# A nanobody at the acidic tail of IscX

The FeS assembly protein IscX ends in an aspartate, a residue that offers a binder both a negative side chain and an exposed piece of backbone. The site considered here includes this tail, the helix leading into it and a neighbouring loop. All structures and binding changes below come from a computational model that judges predicted interfaces, with nothing measured.

Target: MSLKWVDVQEIAIQLAESHPEVNPLTVSFPKLRGLVMALPEFDDDPARSGEKVLEAIQTLWIEELD

Starting nanobody: EVQLVESGGGLVQAGGSLRLFCAASGFTFSDYIIAWLRQAPGKRREWVALILRSGRTLYADSVKDRFTISRDNAKNTVSLQMNSLKPEDTAIYFCARLLRGGRALWGQGTQVTVSS

Computed backbone of the complex, before any changes:
Amino acid sequence: MSLKWVDVQEIAIQLAESHPEVNPLTVSFPKLRGLVMALPEFDDDPARSGEKVLEAIQTLWIEELD
Amino acid sequence: EVQLVESGGGLVQAGGSLRLFCAASGFTFSDYIIAWLRQAPGKRREWVALILRSGRTLYADSVKDRFTISRDNAKNTVSLQMNSLKPEDTAIYFCARLLRGGRALWGQGTQVTVSS
């Protein structure tokens, strides 16, 4: 299964699971992009990681903490 | 109608304290994750603190141990106690309710200015 930038909910779930030590409030967008691209199933164009997509992933990652 | 109104901002000297308040109408704060964000001139809006529905709190590294988010369910308010303020804390502060799907509803903001 391949994971694309638009799969923001699944990305957020996997980030929360694989990086429980990372504070999603403080994570920079360059770091967030790197973490997503390092996910084992991630396979999408790095250029499609726009600010809106990263904002959505960050907010959904925060929601996974609750 | 659902609204968030921030208050308590102002001018304060470095090392001082301020307490911000967020009042909600049209919904119950304890049903949502509530956050404080801030935006300094020329910078992207950043997360400061949040309180989970459970009551657990989380803070950005830059404000940890100086800021405290609290929720008063009886008054349906959320507050941000800001201690040991620094000039870099100068920003417009926004109270926000997280919505499903990675979106947020926030108010108009309240200005905090920390002079040296």

Nanobody numbering is simply sequential. At the start, the binder's I33, L52 and R53 gather around the target's terminal D66, while W47, L50 and L58 lie against the target's L25. Each candidate applies swaps to the parent sequence, the best nanobody so far, and is compared with it.

## The tail and the neighbouring loop

What does L58H + R100G do?

Result: The pair is expected to reduce affinity sharply. In the parent, L58 in CDR2 rests on the target's L25, and R100 in CDR3 grazes the target's E63. The candidate has no reliable docking position, so neither swap can be singled out.

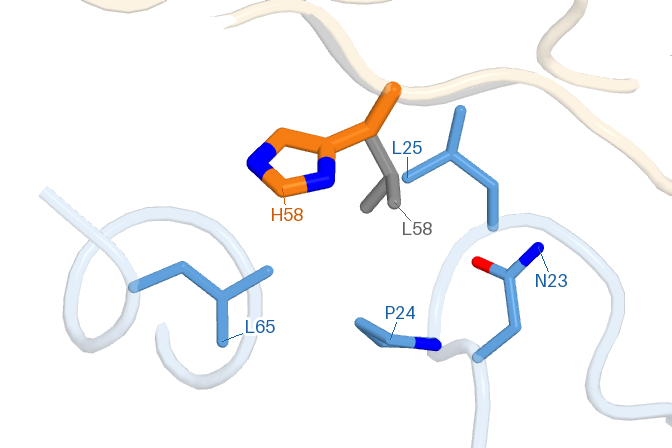
L58H overlaid on the parent's pose near target N23, L25 and L65, with the old side chain gray, the new one orange and target residues blue. Only one of the repeated predictions is pictured each time, with dashes for its possible hydrogen bonds; some don't hold up in repeat predictions, and the text doesn't count them.

How does I33K + L58H + G102A fare?

Result: The modelled interaction gets much stronger, and this becomes the parent sequence. In CDR1, I33 leaned on the target's D66, whereas K33 hydrogen-bonds to the backbone of the target's E63. H58 keeps the contact with target L25, adds L65 and bonds to the D66 backbone. In CDR3, A102 settles on target T59 and L60, which glycine only brushed.

The binder's R56 also gains a bond to the D66 backbone, while R53 loses its own and L50 eases off target L25. Hydrogen-bond donors plausibly suit the free carbonyls at a helix end, but the credit belongs to the three swaps together.

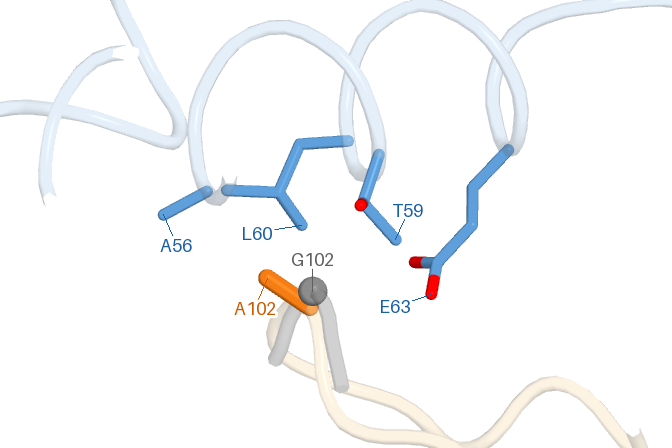
G102A beside target A56, T59, L60 and E63.

What happens with H58E + G101F?

Result: This candidate is far less likely to bind, by the model. E58 still touches the target's L25 but loses L65 and the D66 backbone bond, and the binder's R56 loses its bond there too. New backbone bonds, from F101 to target E63 and K33 to target L65, do not compensate. Glutamate may be repelled by the acidic tail, though F101 could also contribute.

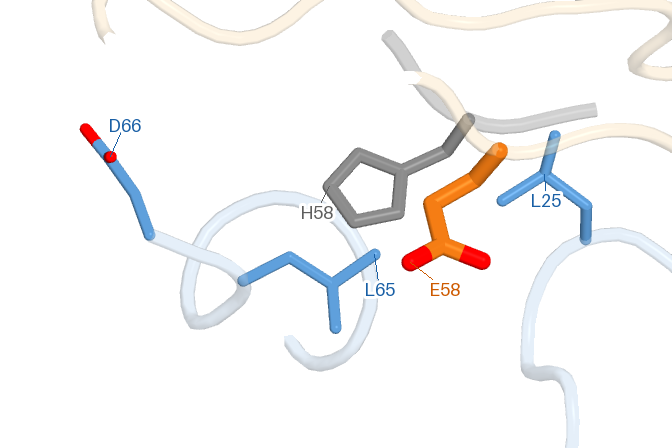
H58E with target L25, L65 and D66.

And L52M + H58F + G101L?

Result: The combination is predicted to be very damaging. It alters L52 against the target's D66, H58 against L25 and the tail, and G101 at the edge of the helix, leaving no dependable pose. Phenylalanine lacks histidine's hydrogen-bonding ring, which is one possible cause among three swaps.

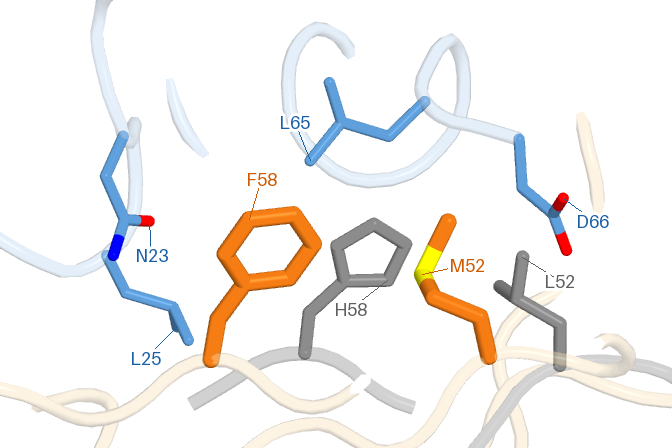
H58F and L52M near target N23, L25, L65 and D66.

Where does K33R + L50F + R56S lead?

Result: Predicted affinity falls steeply. The parent's K33 and R56 bond to the backbone of target E63 and D66, and L50 lightly touches target L25, I62 and L65. The model cannot place the candidate with confidence. Changing both donors while enlarging the leucine may disturb too much at once.

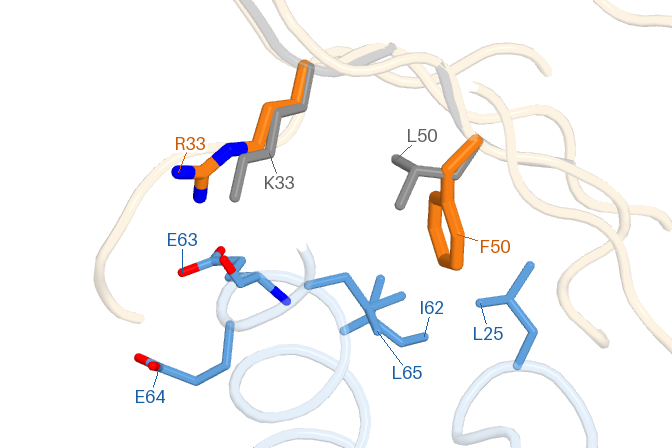
K33R and L50F overlaid on the parent's pose, with target L25, I62, E63 and L65.

What about L50M + G101R?

Result: The modelled interaction gets much weaker. L50 and G101 make only glancing contacts in the parent, the latter with target L60 and E63, yet replacing them leaves the pose uncertain. Those light contacts do not explain the size of the loss.

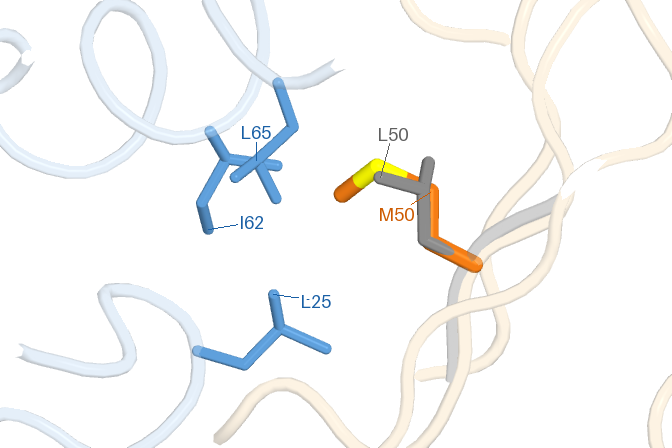
L50M overlaid on the parent's pose beside target L25, I62 and L65.

What does L52T do alone?

Result: It is expected to enhance affinity and is carried into the parent sequence. This CDR2 residue lies against the target's D66 before and after. The gains are nearby: K33 adds a bond to the backbone of target L65, and L50 closes on that same leucine. A smaller, polar threonine probably suits the charged aspartate and lets the tail settle closer.

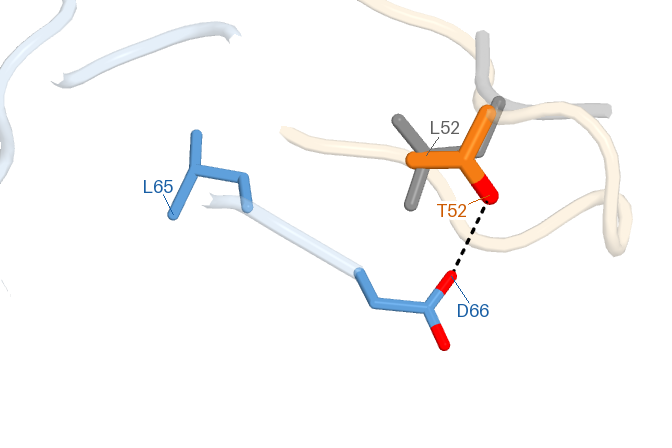
L52T next to target L65 and D66.

## CDR2 and the surface it faces

How does the model judge L50D?

Result: It predicts heavy damage. The parent's L50 now nestles against the target's I62 and L65, and with aspartate no convincing complex emerges. Burying a charge against two oily side chains, close to an acidic tail, is likely to be costly.

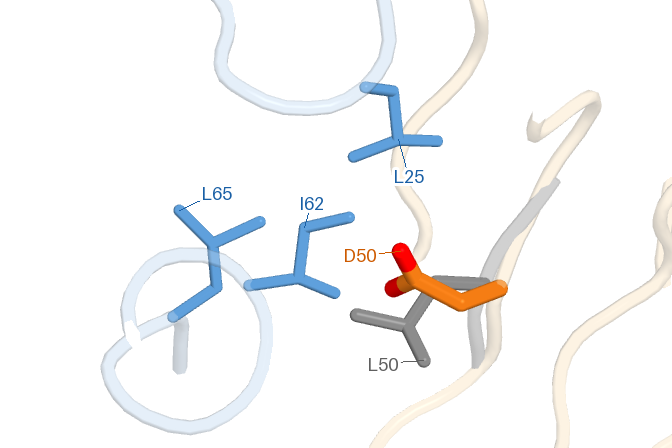
L50D overlaid on the parent's pose, facing target L25, I62 and L65.

What is the effect of Y59W?

Result: The nanobody becomes less likely to bind, by the model. Both tyrosine and tryptophan bond to the target's N23 through backbone, so the larger ring adds no contact. The binder's W47 loses touch with target Q58, perhaps reflecting a small shift caused by the extra bulk.

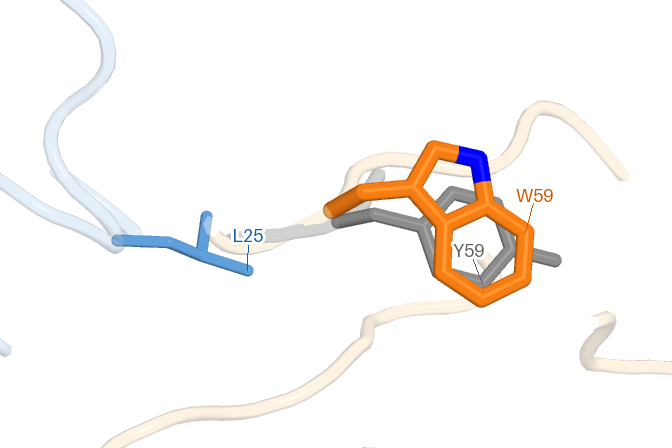
Y59W near target L25.

What comes of S54K + H58L + R100G?

Result: Together they are expected to reduce affinity. K54 forms a salt bridge with the target's D66, which serine only skimmed. G100 gains a backbone bond to target E63, and L98 also meets that residue. However, L58 touches target N23 and L25 while giving up histidine's hold on L65 and D66, and W47 leaves target Q58. The lost hold on the tail may outweigh the new bridge.

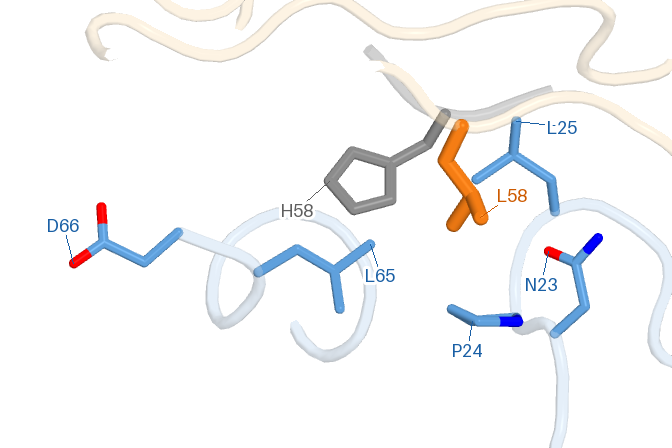
H58L among target N23, L25, L65 and D66.

How about S54K + H58K + G101K?

Result: The modelled interaction weakens greatly. K54 touches the target's D66 without a salt bridge, and K101 makes a backbone bond to target E63. K58 contacts target N23 and L65 but loses L25 and the D66 bond, while A102 slips off target A56. Positive charge alone is evidently not enough for this acidic site.

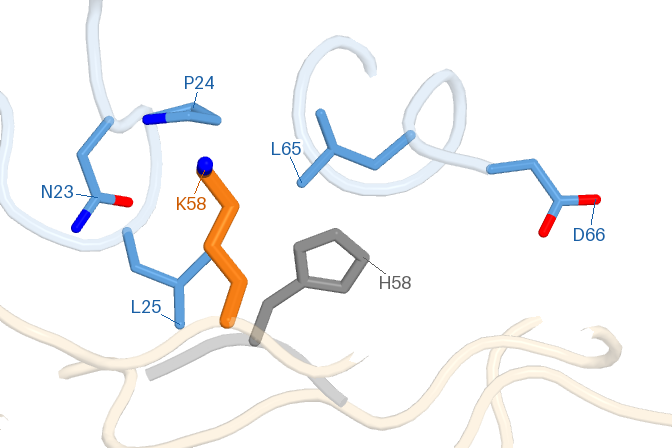
H58K among target N23, L25, L65 and D66.

What does S54L change?

Result: Predicted affinity goes down. Serine sits just within reach of the target's D66, whereas leucine finds no lasting contact. An oily side chain probably has little to offer beside an exposed carboxylate.

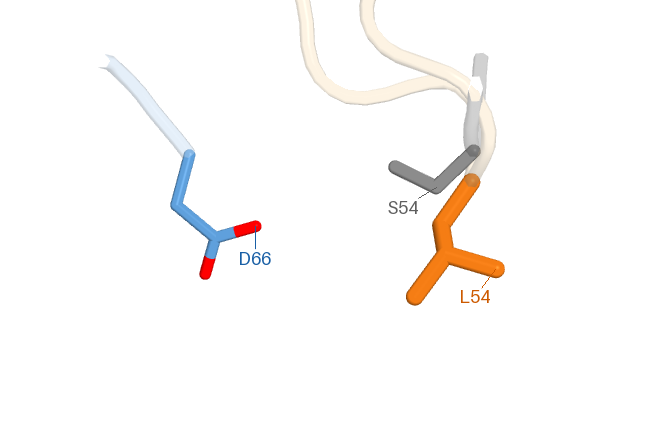
S54L beside target D66.

## CDR3 and the helix

How does R100G + A104L turn out?

Result: The pair is predicted to be advantageous and joins the parent sequence. G100 grazes the target's E63, as arginine did, and L104 just reaches target T59, where alanine had no regular contact. W47 loses target Q58. These small changes hardly explain the gain, though glycine may let CDR3 bend more comfortably. R100G also appeared in two weaker candidates, so its companions seem to matter.

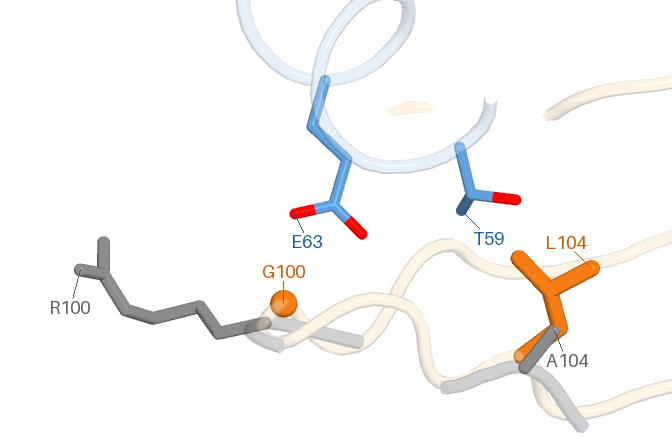
R100G and A104L with target T59 and E63.

What follows from S54E + L98W?

Result: The swaps are predicted to be tolerated, with about the same affinity, and the parent stays. L98 in CDR3 touches the target's E63, while W98 spreads across T59, I62 and E63 and bonds to the T59 backbone. W47 and L104 also gain helix contacts. In exchange, E54 loses the bond that S54 now makes to target D66, H58 leaves target L25, and G101 and A102 lose their backbone bonds to target E63. Gains and losses appear to cancel.

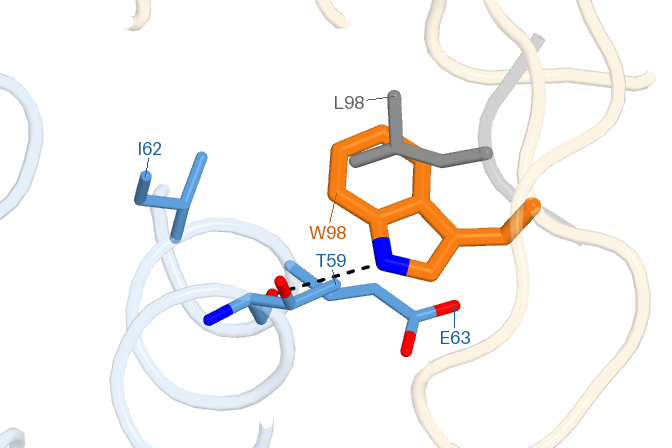
L98W against target T59, I62 and E63.

And G101R + A102Y?

Result: By the model, binding becomes less likely. Y102 retains alanine's contacts with target A56, T59 and L60 and extends to V8, while R101 merely skims L60. Both positions lose their backbone bonds to target E63. The loop's close fit may be worth more than added side-chain surface.

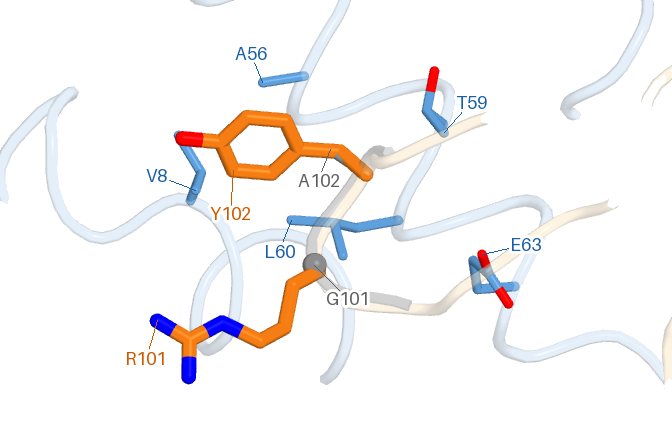
G101R and A102Y near target V8, A56, T59, L60 and E63.

## The flanks of CDR2 and the base of CDR3

What does Y59V do?

Result: Expected affinity is essentially unchanged, and the parent keeps tyrosine. Valine preserves the backbone bond to the target's N23. The aromatic ring therefore seems dispensable, even though enlarging it to tryptophan was unfavourable.

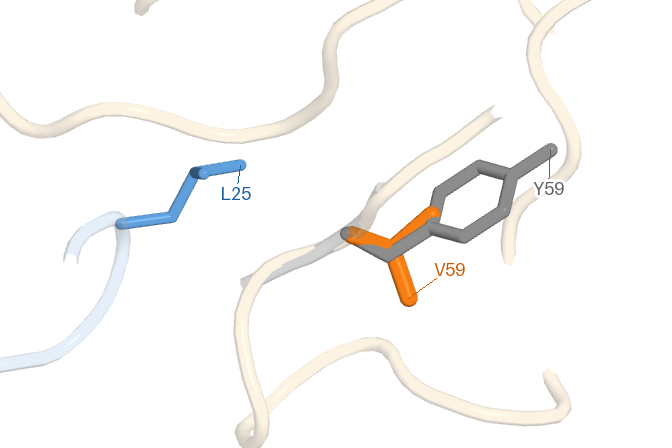
Y59V near target L25.

How does L50F fare by itself?

Result: It is predicted to be severely damaging. Leucine's contacts with target I62 and L65 vanish, and phenylalanine makes no stable replacement. The binder's K33, R56 and H58 also lose interactions with target L65, D66 and L25, respectively. The rigid ring is probably too large for this space and displaces the tail.

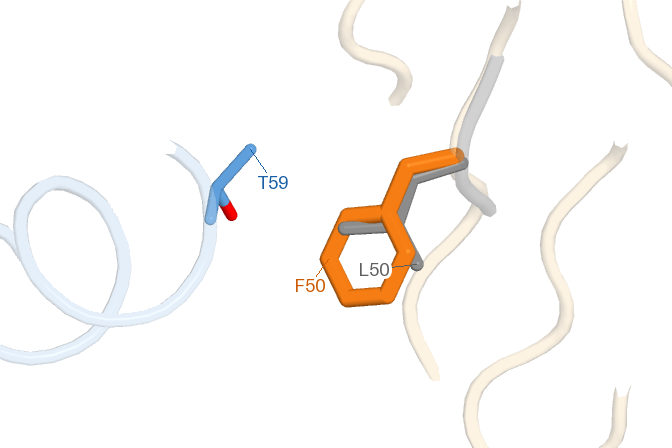
L50F with target T59, the parent overlaid on the candidate's pose.

What about L50P?

Result: The modelled interaction gets weaker. Proline touches target L25 in place of I62 and L65. K33 loses its bond to target L65, and T52 and S54 both let go of target D66. Proline may be too short to support the tail, and could also distort the binder's strand.

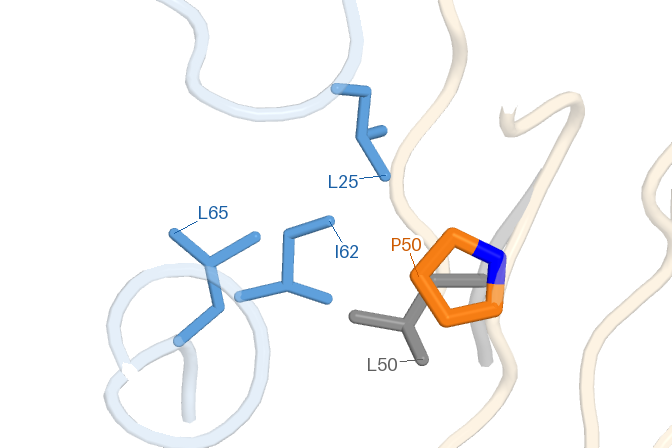
L50P facing target L25, I62 and L65.

What happens with L98G?

Result: A large drop in affinity is expected. L98 rests on the target's E63, and without its side chain the model finds no trustworthy arrangement. Since tryptophan was accommodated alongside S54E, this position seems to need bulk, perhaps to brace CDR3 as well as to touch the helix.

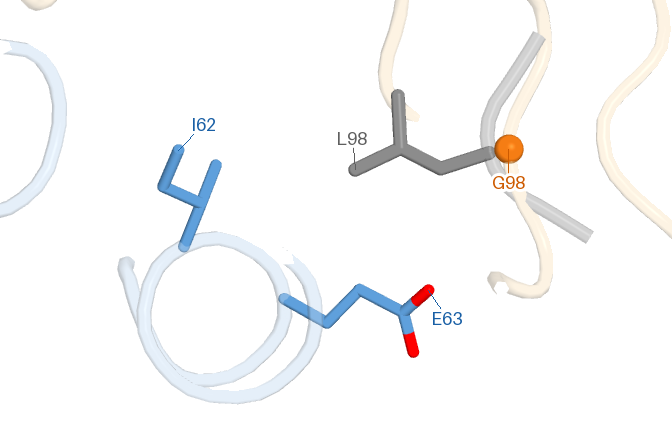
L98G overlaid on the parent's pose near target I62 and E63.

## What IscX asks of a binder

The best design carries I33K + L52T + L58H + R100G + G102A + A104L and is predicted to bind far better than the start, with a confidently modelled interface.

Final nanobody: EVQLVESGGGLVQAGGSLRLFCAASGFTFSDYKIAWLRQAPGKRREWVALITRSGRTHYADSVKDRFTISRDNAKNTVSLQMNSLKPEDTAIYFCARLLGGARLLWGQGTQVTVSS

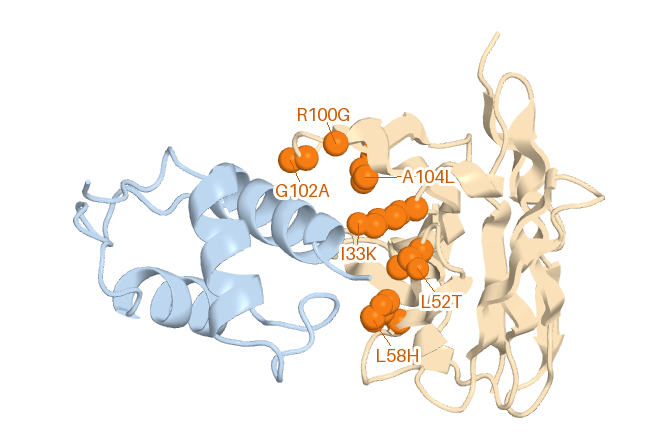
The final complex, with the target pale blue, the binder pale orange and side chains that differ from the start as orange spheres.

The predictions favor a binder that holds the backbone at the target's end. K33 bonds to target E63 and L65, and H58 bonds to target D66 while touching L25 and L65. Every candidate that replaced this histidine did worse, although always with other swaps present. Beside D66, the small polar side chains T52 and S54 are preferred to leucine.

Position 50 favors leucine, fitted against target I62 and L65, over aspartate, phenylalanine or proline. The framework stays as it began, with W47 on target L25, T59 and I62, R44 on target F29, and D61 bonding to target N23 and T26. Position 59 contributes through its backbone and accepts tyrosine or valine.

Along the helix, the model favors a substantial hydrophobic residue at 98, followed by the compact G100, G101 and A102, with the last two bonding to target E63 through backbone. It argues against charge or a bulky ring at 50, tryptophan at 59 and glycine at 98. No candidate that enlarged G101 came out ahead, and neither did those adding lysines around the tail at the expense of H58.